The starting design was a 94-residue helical minibinder modelled against 2-amino-4-hydroxy-6-hydroxymethyldihydropteridine pyrophosphokinase, an enzyme of folate biosynthesis.

Target: MAKAYLGLGGNIGDARANIAAALDALDANGAKVIKRSGDYETPPWGKLDQPPYINACAIVETELTPKALLALCLDTERELGRIRIEKWGPRVIDIDLLAYENEVIDDPSYPALNVPHPYMLDRAFVLVPLAEIAPDLEVKGVKVSEAVKSFDASEIKRIV

Starting design: SELRRIRFVLERLNADADRYFKELVEEDGDLDDLEEFVEEYEERVDEREEEFEEEFRRRSGERAERRGRQNRQVIRSNRRLIEEMRQYIERRRQ

Predicted starting complex, target first:
């Protein structure tokens, strides 16, 4: 069994329900959810016609390889109705593989599988929920609890 | 604050660009379409960086300096992603 860390988010429809449905589907299909953060709301990109983003993180246990776990995440997105509406438009659900044990995978010919996620330390909307459930996780030598402090992220609010 | 808004826009731009590019790759997207996407993404980063520099120029103090460093960090992430996308396209053409 391997431990993996996932980021989830979206802003189309009932994003909280979509995140919950995604976690249920992962749990039923070989990525057992052992812990999840609360849901966090991020203001829209200053576009008044888009709803705010909802983000959460989860820790799963799995026998799936990193590649197979990524495939499950992508399949789950498709089952929940992920479609490309606009290049820069709202999203139903995105599921990102953030980390998988202490593995480092960076194959330029298959960039979809890049673990630890190359940009997670630069995304306050990932770090804030991740710090709730995995503050001691180290990514590229940096603790999540330390990385999140480098951001002024007061606008990211936990939904009760 | 405008500096925090710009940083969040850059964070979302990075995440959305990464996902869209990967989707085009999964669909065996035409190399010209991939290049056009990267140019559009770079334009959006250029515009946000220009906006950042203008807003940052009007500010002073420790909070502004911290927010400036945060913005530059996220701008670098966007630039790194653009470079990786271009390297992928170059490898595909060979």
């Amino acid at each position: 069994m391997a431990k993996a860390y996932l980021g989830l988010g979206g802003n189309i429809g009932d994003a909280r329900a979509n995140i919950a449905a995604a976690l249920d589907a992962l749990d039923a299909n070989g990525a057992k959810v052992i812990k999840r953060s609360g849901d966090y709301e991020t203001p829209p990109w200053g576009k008044l016609d888009q709803p705010p983003y909802i983000n959460a993180c989860a820790i799963v246990e799995t026998e799936l390889t990193p590649k197979a776990l990524l495939a499950l995440c992508l399949d789950t997105e498709r089952e929940l109705g992920r479609i490309r509406i606009e290049k820069w438009g709202p999203r139903v659900i995105d599921i990102d593989l953030l980390a998988y044990e202490n593995e480092v995978i960076d194959d330029p010919s298959y960039p979809a599988l890049n673990v630890p996620h190359p940009y997670m330390l630069d995304r306050a909307f990932v770090l804030v929920p991740l710090a709730e459930i995995a503050p001691d996780l180290e990514v590229k030598g940096v603790k999540v609890s330390e990385a999140v402090k480098s951001f002024d992220a007061s606008e990211i609010k936990r939904i009760v | 604050s405008e500096l925090r808004r710009i940083r969040f826009v850059l964070e979302r731009l990075n995440a959305d660009a990464d996902r869209y590019f990967k989707e085009l790759v999964e669909e065996d997207g035409d190399l010209d379409d991939l290049e056009e996407f990267v140019e559009e993404y770079e334009e959006r980063v250029d515009e946000r960086e220009e906006e950042f520099e203008e807003e940052f120029r009007r500010r002073s103090g420790e909070r502004a300096e911290r927010r400036g460093r945060q913005n530059r960090q996220v701008i670098r992430s966007n630039r790194r992603l653009i470079e990786e996308m271009r390297q992928y396209i170059e490898r595909r053409r060979q």

Its first helix supplied most of the interface, running from target Asp152 past Phe125 to Arg84. The second helped enclose target Trp88, and the third lay along target Tyr119 and Asp122. All structures and binding outcomes described here came from computation, not experiment.

## Round 1: position 11

Relative to the starting design, the first parent sequence, arginine in place of Glu11 probably bound far worse. The glutamate had packed against target Arg123, Ala124 and Phe125 and hydrogen-bonded to the Ala124 backbone. Arginine exchanged all this for a salt bridge with target Glu155, suggesting that a long, positive side chain was ill suited to the site beside Arg123.

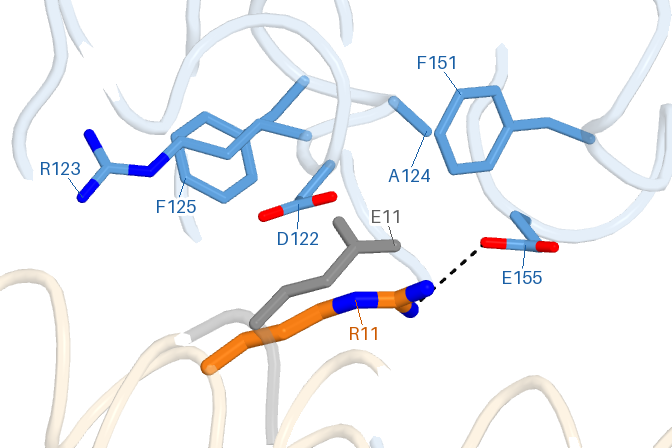
Arginine (orange) in place of binder Glu11 (gray), with target residues including Arg123, Phe125 and Glu155 in blue. Throughout, dashed lines are the polar contacts of just the one model drawn; the text counts only contacts that most of the models share.

## Round 2: position 81

Glutamate in place of Leu81 was predicted to reduce affinity. It kept leucine's packing and backbone hydrogen bond with target Tyr119 and added another hydrogen bond. The cost of partly burying a charge against the aromatic ring may have outweighed that gain.

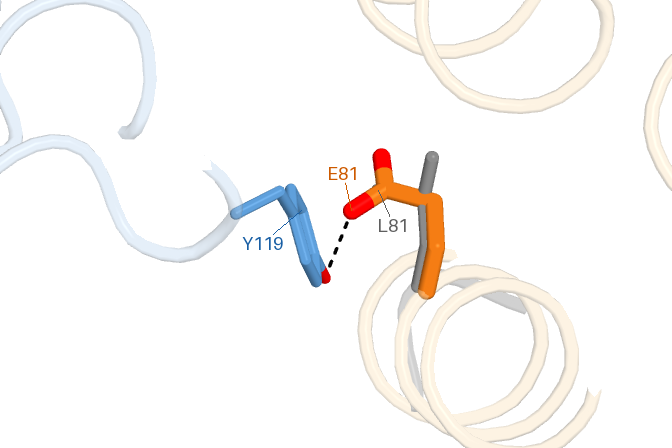
Glutamate in place of binder Leu81, with target Tyr119.

## Round 3: position 7

With phenylalanine in place of Arg7, predicted affinity was essentially unchanged. The ring preserved packing on target Phe151 but gave up arginine's salt bridge with Glu155 and hydrogen bond to the Asp152 backbone. Aromatic contact perhaps compensated, but the parent sequence retained arginine.

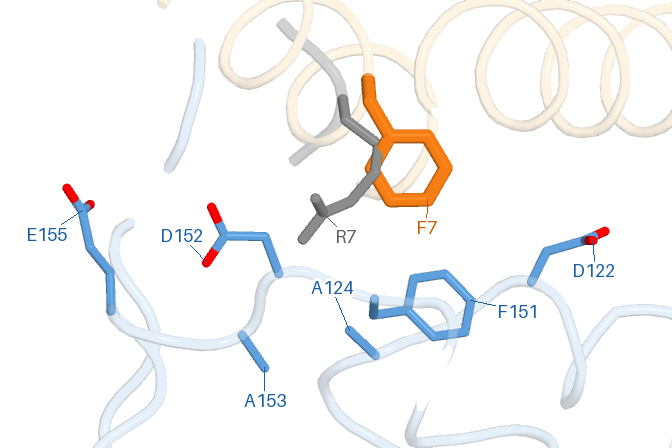
Phenylalanine in place of binder Arg7, with target Phe151, Asp152 and Glu155.

## Round 4: position 7

Tryptophan in place of Arg7 disfavored binding in the model. It packed on target Ala124 and Phe151, but lost arginine's polar contacts, as phenylalanine had. Binder Arg4 also lost its packing on target Asp152 and its hydrogen bond to Ser154, so the larger ring may have disturbed this end of the helix.

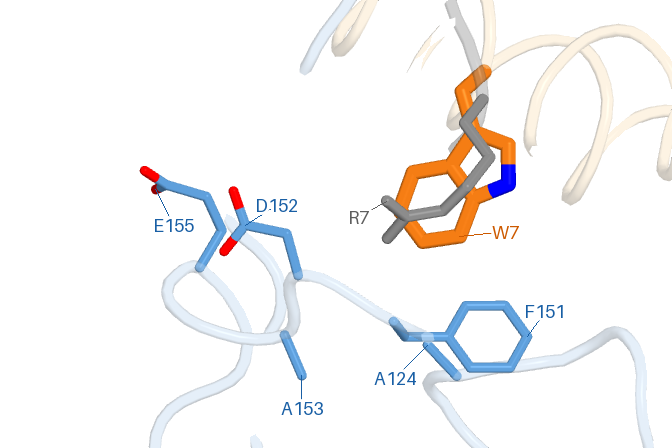
Tryptophan in place of binder Arg7, with target Ala124 and Phe151.

## Round 5: positions 22, 66 and 84

With glutamate in place of Lys22, tyrosine in place of Arg66 and methionine in place of Glu84, the binder was expected to bind about as tightly as the parent sequence. Glu22 still touched target Ala112 but lay near the like-charged Asp96. Tyr66 traded a salt bridge with target Asp152 for hydrogen bonds to the backbone from Lys149 to Phe151, while Met84 lost the hydrogen bond to target Tyr119. Gains and losses may have cancelled, and none of the edits was kept.

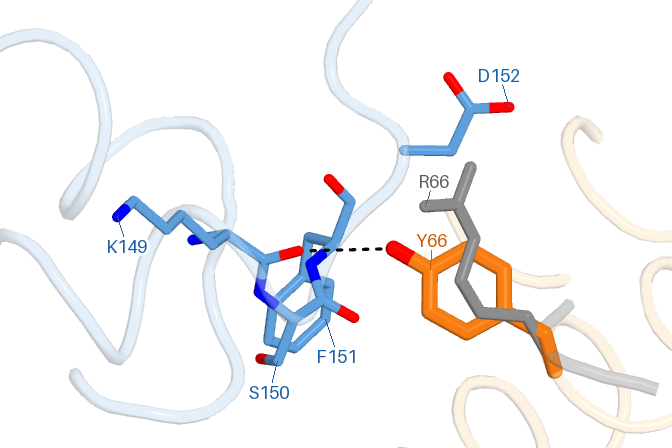
Tyrosine in place of binder Arg66, with target Lys149, Ser150, Phe151 and Asp152.

## Round 6: positions 19, 22 and 67

Once glutamate stood in place of Arg19, phenylalanine in place of Lys22 and lysine in place of Arg67, the modelled interaction was undermined. Arg19 had formed salt bridges with target Glu77, Asp94 and Asp96, and glutamate now faced those same acids. Phe22 added packing on target Leu70 and Leu74, whereas Lys67 lost the salt bridge to target Asp152. Repulsion at position 19 was a plausible cause, though no edit was tested alone.

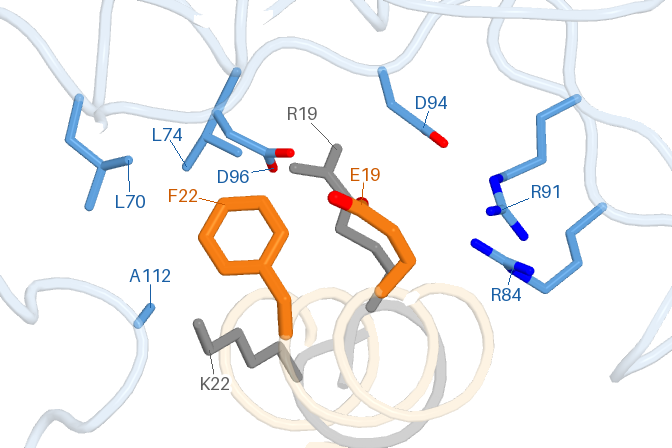
Glutamate and phenylalanine in place of binder Arg19 and Lys22, with target Leu70, Leu74, Asp94 and Asp96.

## Round 7: position 16

Glutamine in place of Asp16 probably bound about as well as the parent sequence. Both residues packed on target Trp88, and glutamine replaced a backbone hydrogen bond to target Arg91 with bonds to the backbone of Trp88 and Gly89. The exchange appeared even and was not adopted.

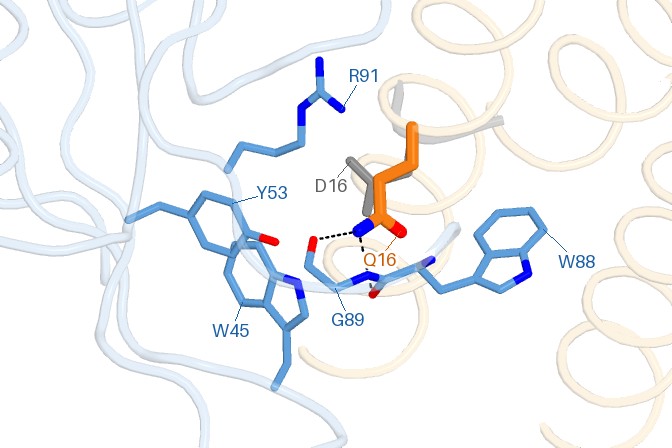
Glutamine in place of binder Asp16, with target Trp88, Gly89 and Arg91.

## Round 8: position 27

Arginine in place of Glu27 was predicted to preserve affinity. The salt bridge to target Arg84 disappeared, and the new side chain scarcely reached that residue. This ion pair evidently contributed little, perhaps because water competed for it. The parent sequence kept glutamate.

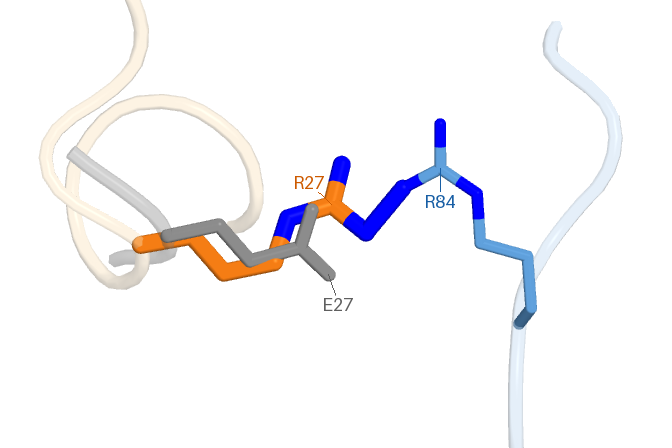
Arginine in place of binder Glu27, with target Arg84.

## Round 9: position 7

With methionine in place of Arg7, predicted affinity fell. Methionine made none of arginine's polar contacts and only grazed target Phe151, while binder Glu11 lost its hydrogen bond to the target Ala124 backbone. Together, the three variants suggested that position 7 needed to pack on Phe151 without the bulk of tryptophan.

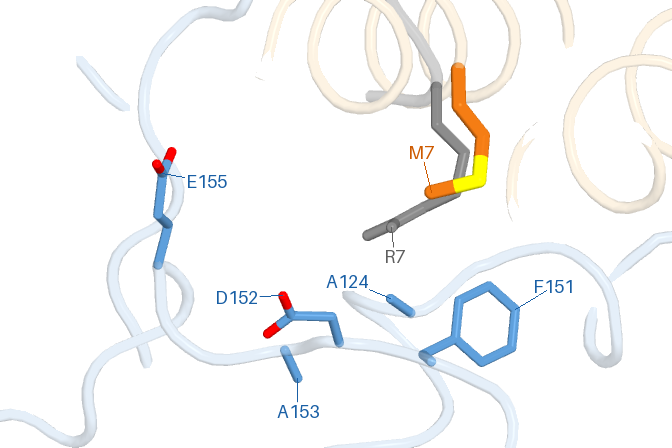
Methionine in place of binder Arg7, with target Phe151, Asp152 and Glu155.

## Round 10: position 26

Tyrosine in place of Glu26 favored binding in the model. Glutamate had made only marginal contact with target Leu74 and Arg82. Tyrosine packed on Ala71 and Leu74 and hydrogen-bonded to Asp75, all on one target helix. A ring with a polar tip seemed to suit this hydrophobic patch bordered by an acid, even though binder Glu11 lost its contacts in this model. The variant became the parent sequence.

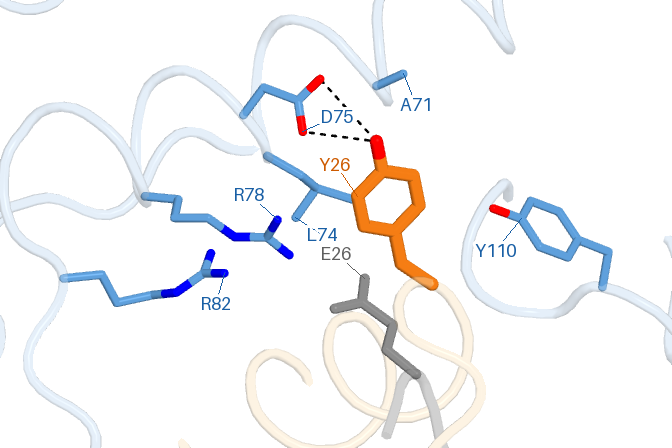
Tyrosine in place of binder Glu26, with target Ala71, Leu74 and Asp75.

## Round 11: positions 4, 19 and 77

With leucine in place of Arg4, serine in place of Arg19 and alanine in place of Ser77, the binder was expected to bind more tightly than the new parent sequence. Leu4 packed on target Asp152 and Glu155 without arginine's salt bridges. Ser19 exchanged the salt bridges to the target's acidic cluster for hydrogen bonds to target Arg91 and Asp94. Ala77 packed on target Tyr119 and Asp122, giving up a hydrogen bond to the latter.

Binder Glu11 also regained its contacts. Smaller side chains may have let the helices seat better, but no single edit could be credited. All three were carried forward.

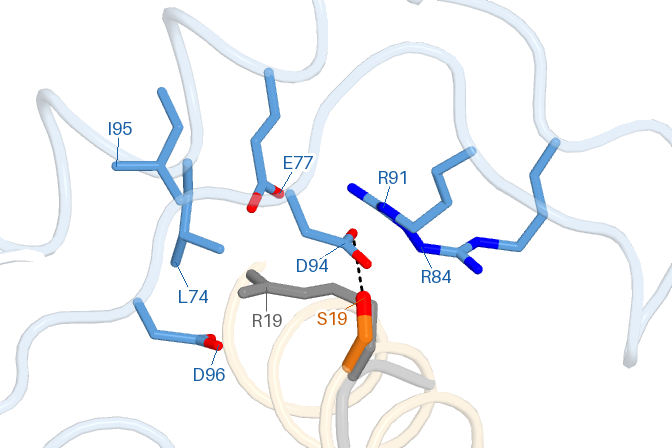
Serine in place of binder Arg19, with target Glu77, Arg91, Asp94 and Asp96.

## Round 12: position 70

Glutamate in place of Gln70 left the computed interaction much as in the parent sequence. It lost a hydrogen bond to the target Ser150 backbone but kept one to the Asp152 backbone, along with packing on Phe151. The lost bond seemed dispensable, and the edit was not retained.

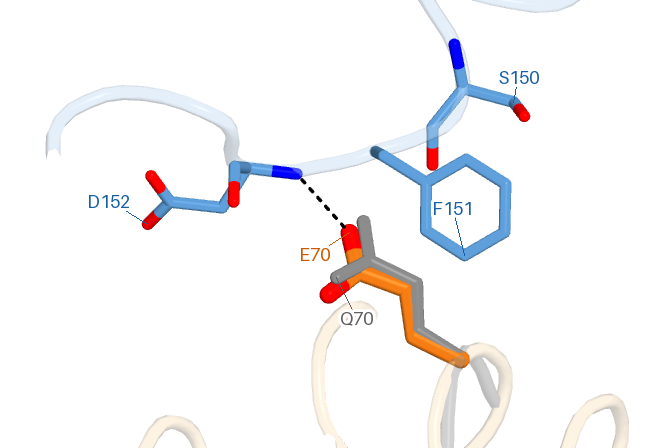
Glutamate in place of binder Gln70, with target Ser150, Phe151 and Asp152.

## Round 13: positions 8, 70 and 91

Methionine in place of Phe8, glutamate in place of Gln70 and tyrosine in place of Arg91 together probably left binding about the same. Met8 reproduced phenylalanine's packing on target Thr42, Trp45 and Ile156, and Glu70 behaved as before. Tyr91 rested on target Ser109, abandoning arginine's contacts with Pro108. Largely conserved packing may explain the tolerance, and the parent sequence stood.

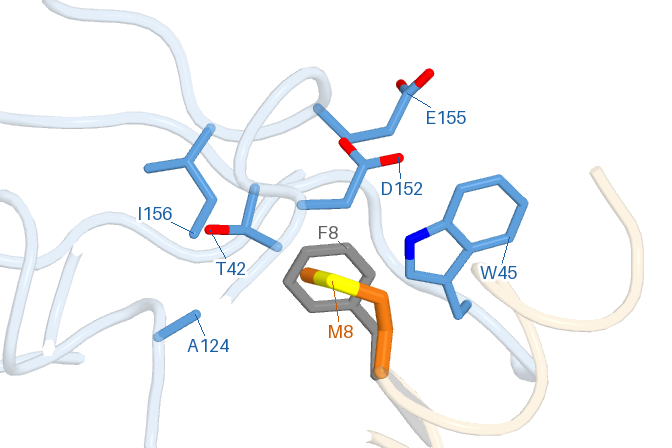
Methionine in place of binder Phe8, with target Thr42, Trp45 and Ile156.

## Round 14: positions 8, 9 and 70

Methionine in place of Phe8, glutamate in place of Val9 and glutamate in place of Gln70 were jointly predicted to preserve affinity. Met8 stayed on target Thr42 and Trp45 but touched Glu155 instead of Ile156. Glu9 packed on Trp45 as valine had, presumably through its methylene groups, and Glu70 again lost the bond to target Ser150. None was adopted.

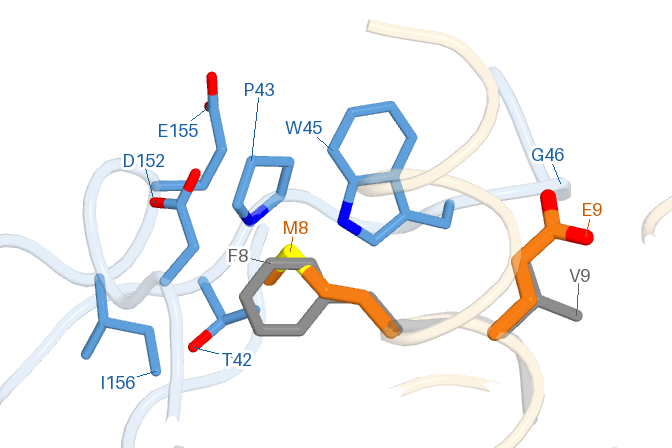
Methionine and glutamate in place of binder Phe8 and Val9, with target Thr42, Trp45, Glu155 and Ile156.

## Round 15: position 15

With valine in place of Ala15, predicted affinity declined. In the parent sequence alanine only brushed target Arg123 and Phe125. Valine packed on both, but binder Glu11 lost its packing on Arg123. The branched side chain, also less suited to a helix, may have crowded a close approach.

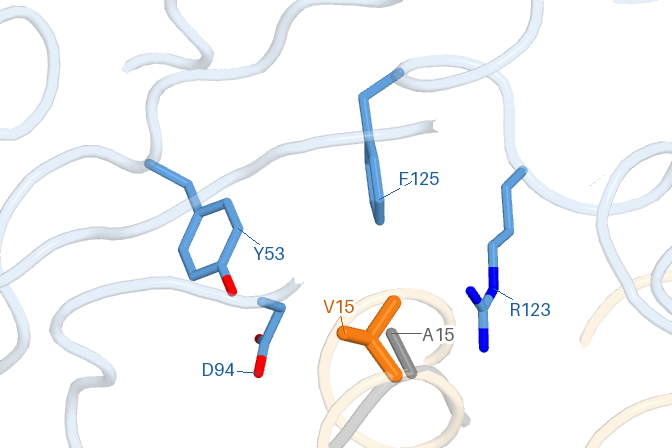
Valine in place of binder Ala15, with target Arg123 and Phe125.

## Round 16: positions 14, 15 and 80

Glutamine in place of Asn14, valine in place of Ala15 and leucine in place of Arg80 together disfavored binding in the model. Gln14 kept asparagine's contacts with target Tyr119 and Arg123, and Leu80, like arginine, hardly reached Tyr119. Val15 again pressed on target Arg123 and Phe125 while binder Glu11 lost packing on Arg123. Having been unfavorable alone, valine was the likeliest cause.

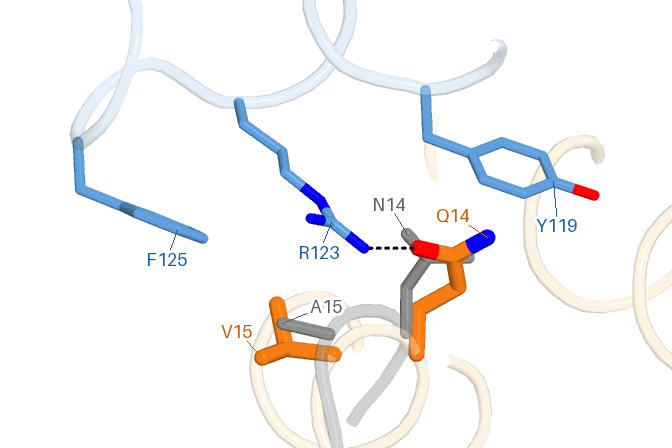
Glutamine and valine in place of binder Asn14 and Ala15, with target Tyr119, Arg123 and Phe125.

## The resulting design and the target's preferences

The best design came from round 11 and differed from the start at Leu4, Ser19, Tyr26 and Ala77. It was predicted to bind far better than the starting design, with a confidently modelled interface.

Final design: SELLRIRFVLERLNADADSYFKELVYEDGDLDDLEEFVEEYEERVDEREEEFEEEFRRRSGERAERRGRQNRQVIRANRRLIEEMRQYIERRRQ

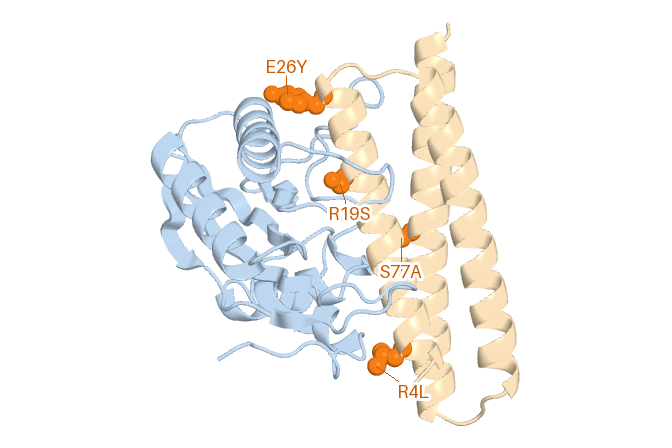
The final complex, with the target pale blue, the binder pale orange and side chains that differ from the start as orange spheres.

The predictions favored an interface carried mainly by the binder's first helix: arginine or phenylalanine at 7 against target Phe151, glutamate at 11 and a small residue at 15 beside target Arg123 and Phe125, and tyrosine at 26 on target Ala71, Leu74 and Asp75. On the third helix, they favored leucine at 81 against target Tyr119. Binder Leu4, Ser19 and Ala77 were favored as a set, despite the salt bridges given up. Binder Leu13, Ala17, Phe37 and Tyr41 packed around target Trp88 but were never varied.

The predictions disfavored arginine at binder position 11, tryptophan or methionine at 7, valine at 15, glutamate at 81 and, less certainly, an acid at 19 facing the target's acidic cluster. Overall, they appeared to reward well-fitted packing and the avoidance of like charges more than additional ion pairs.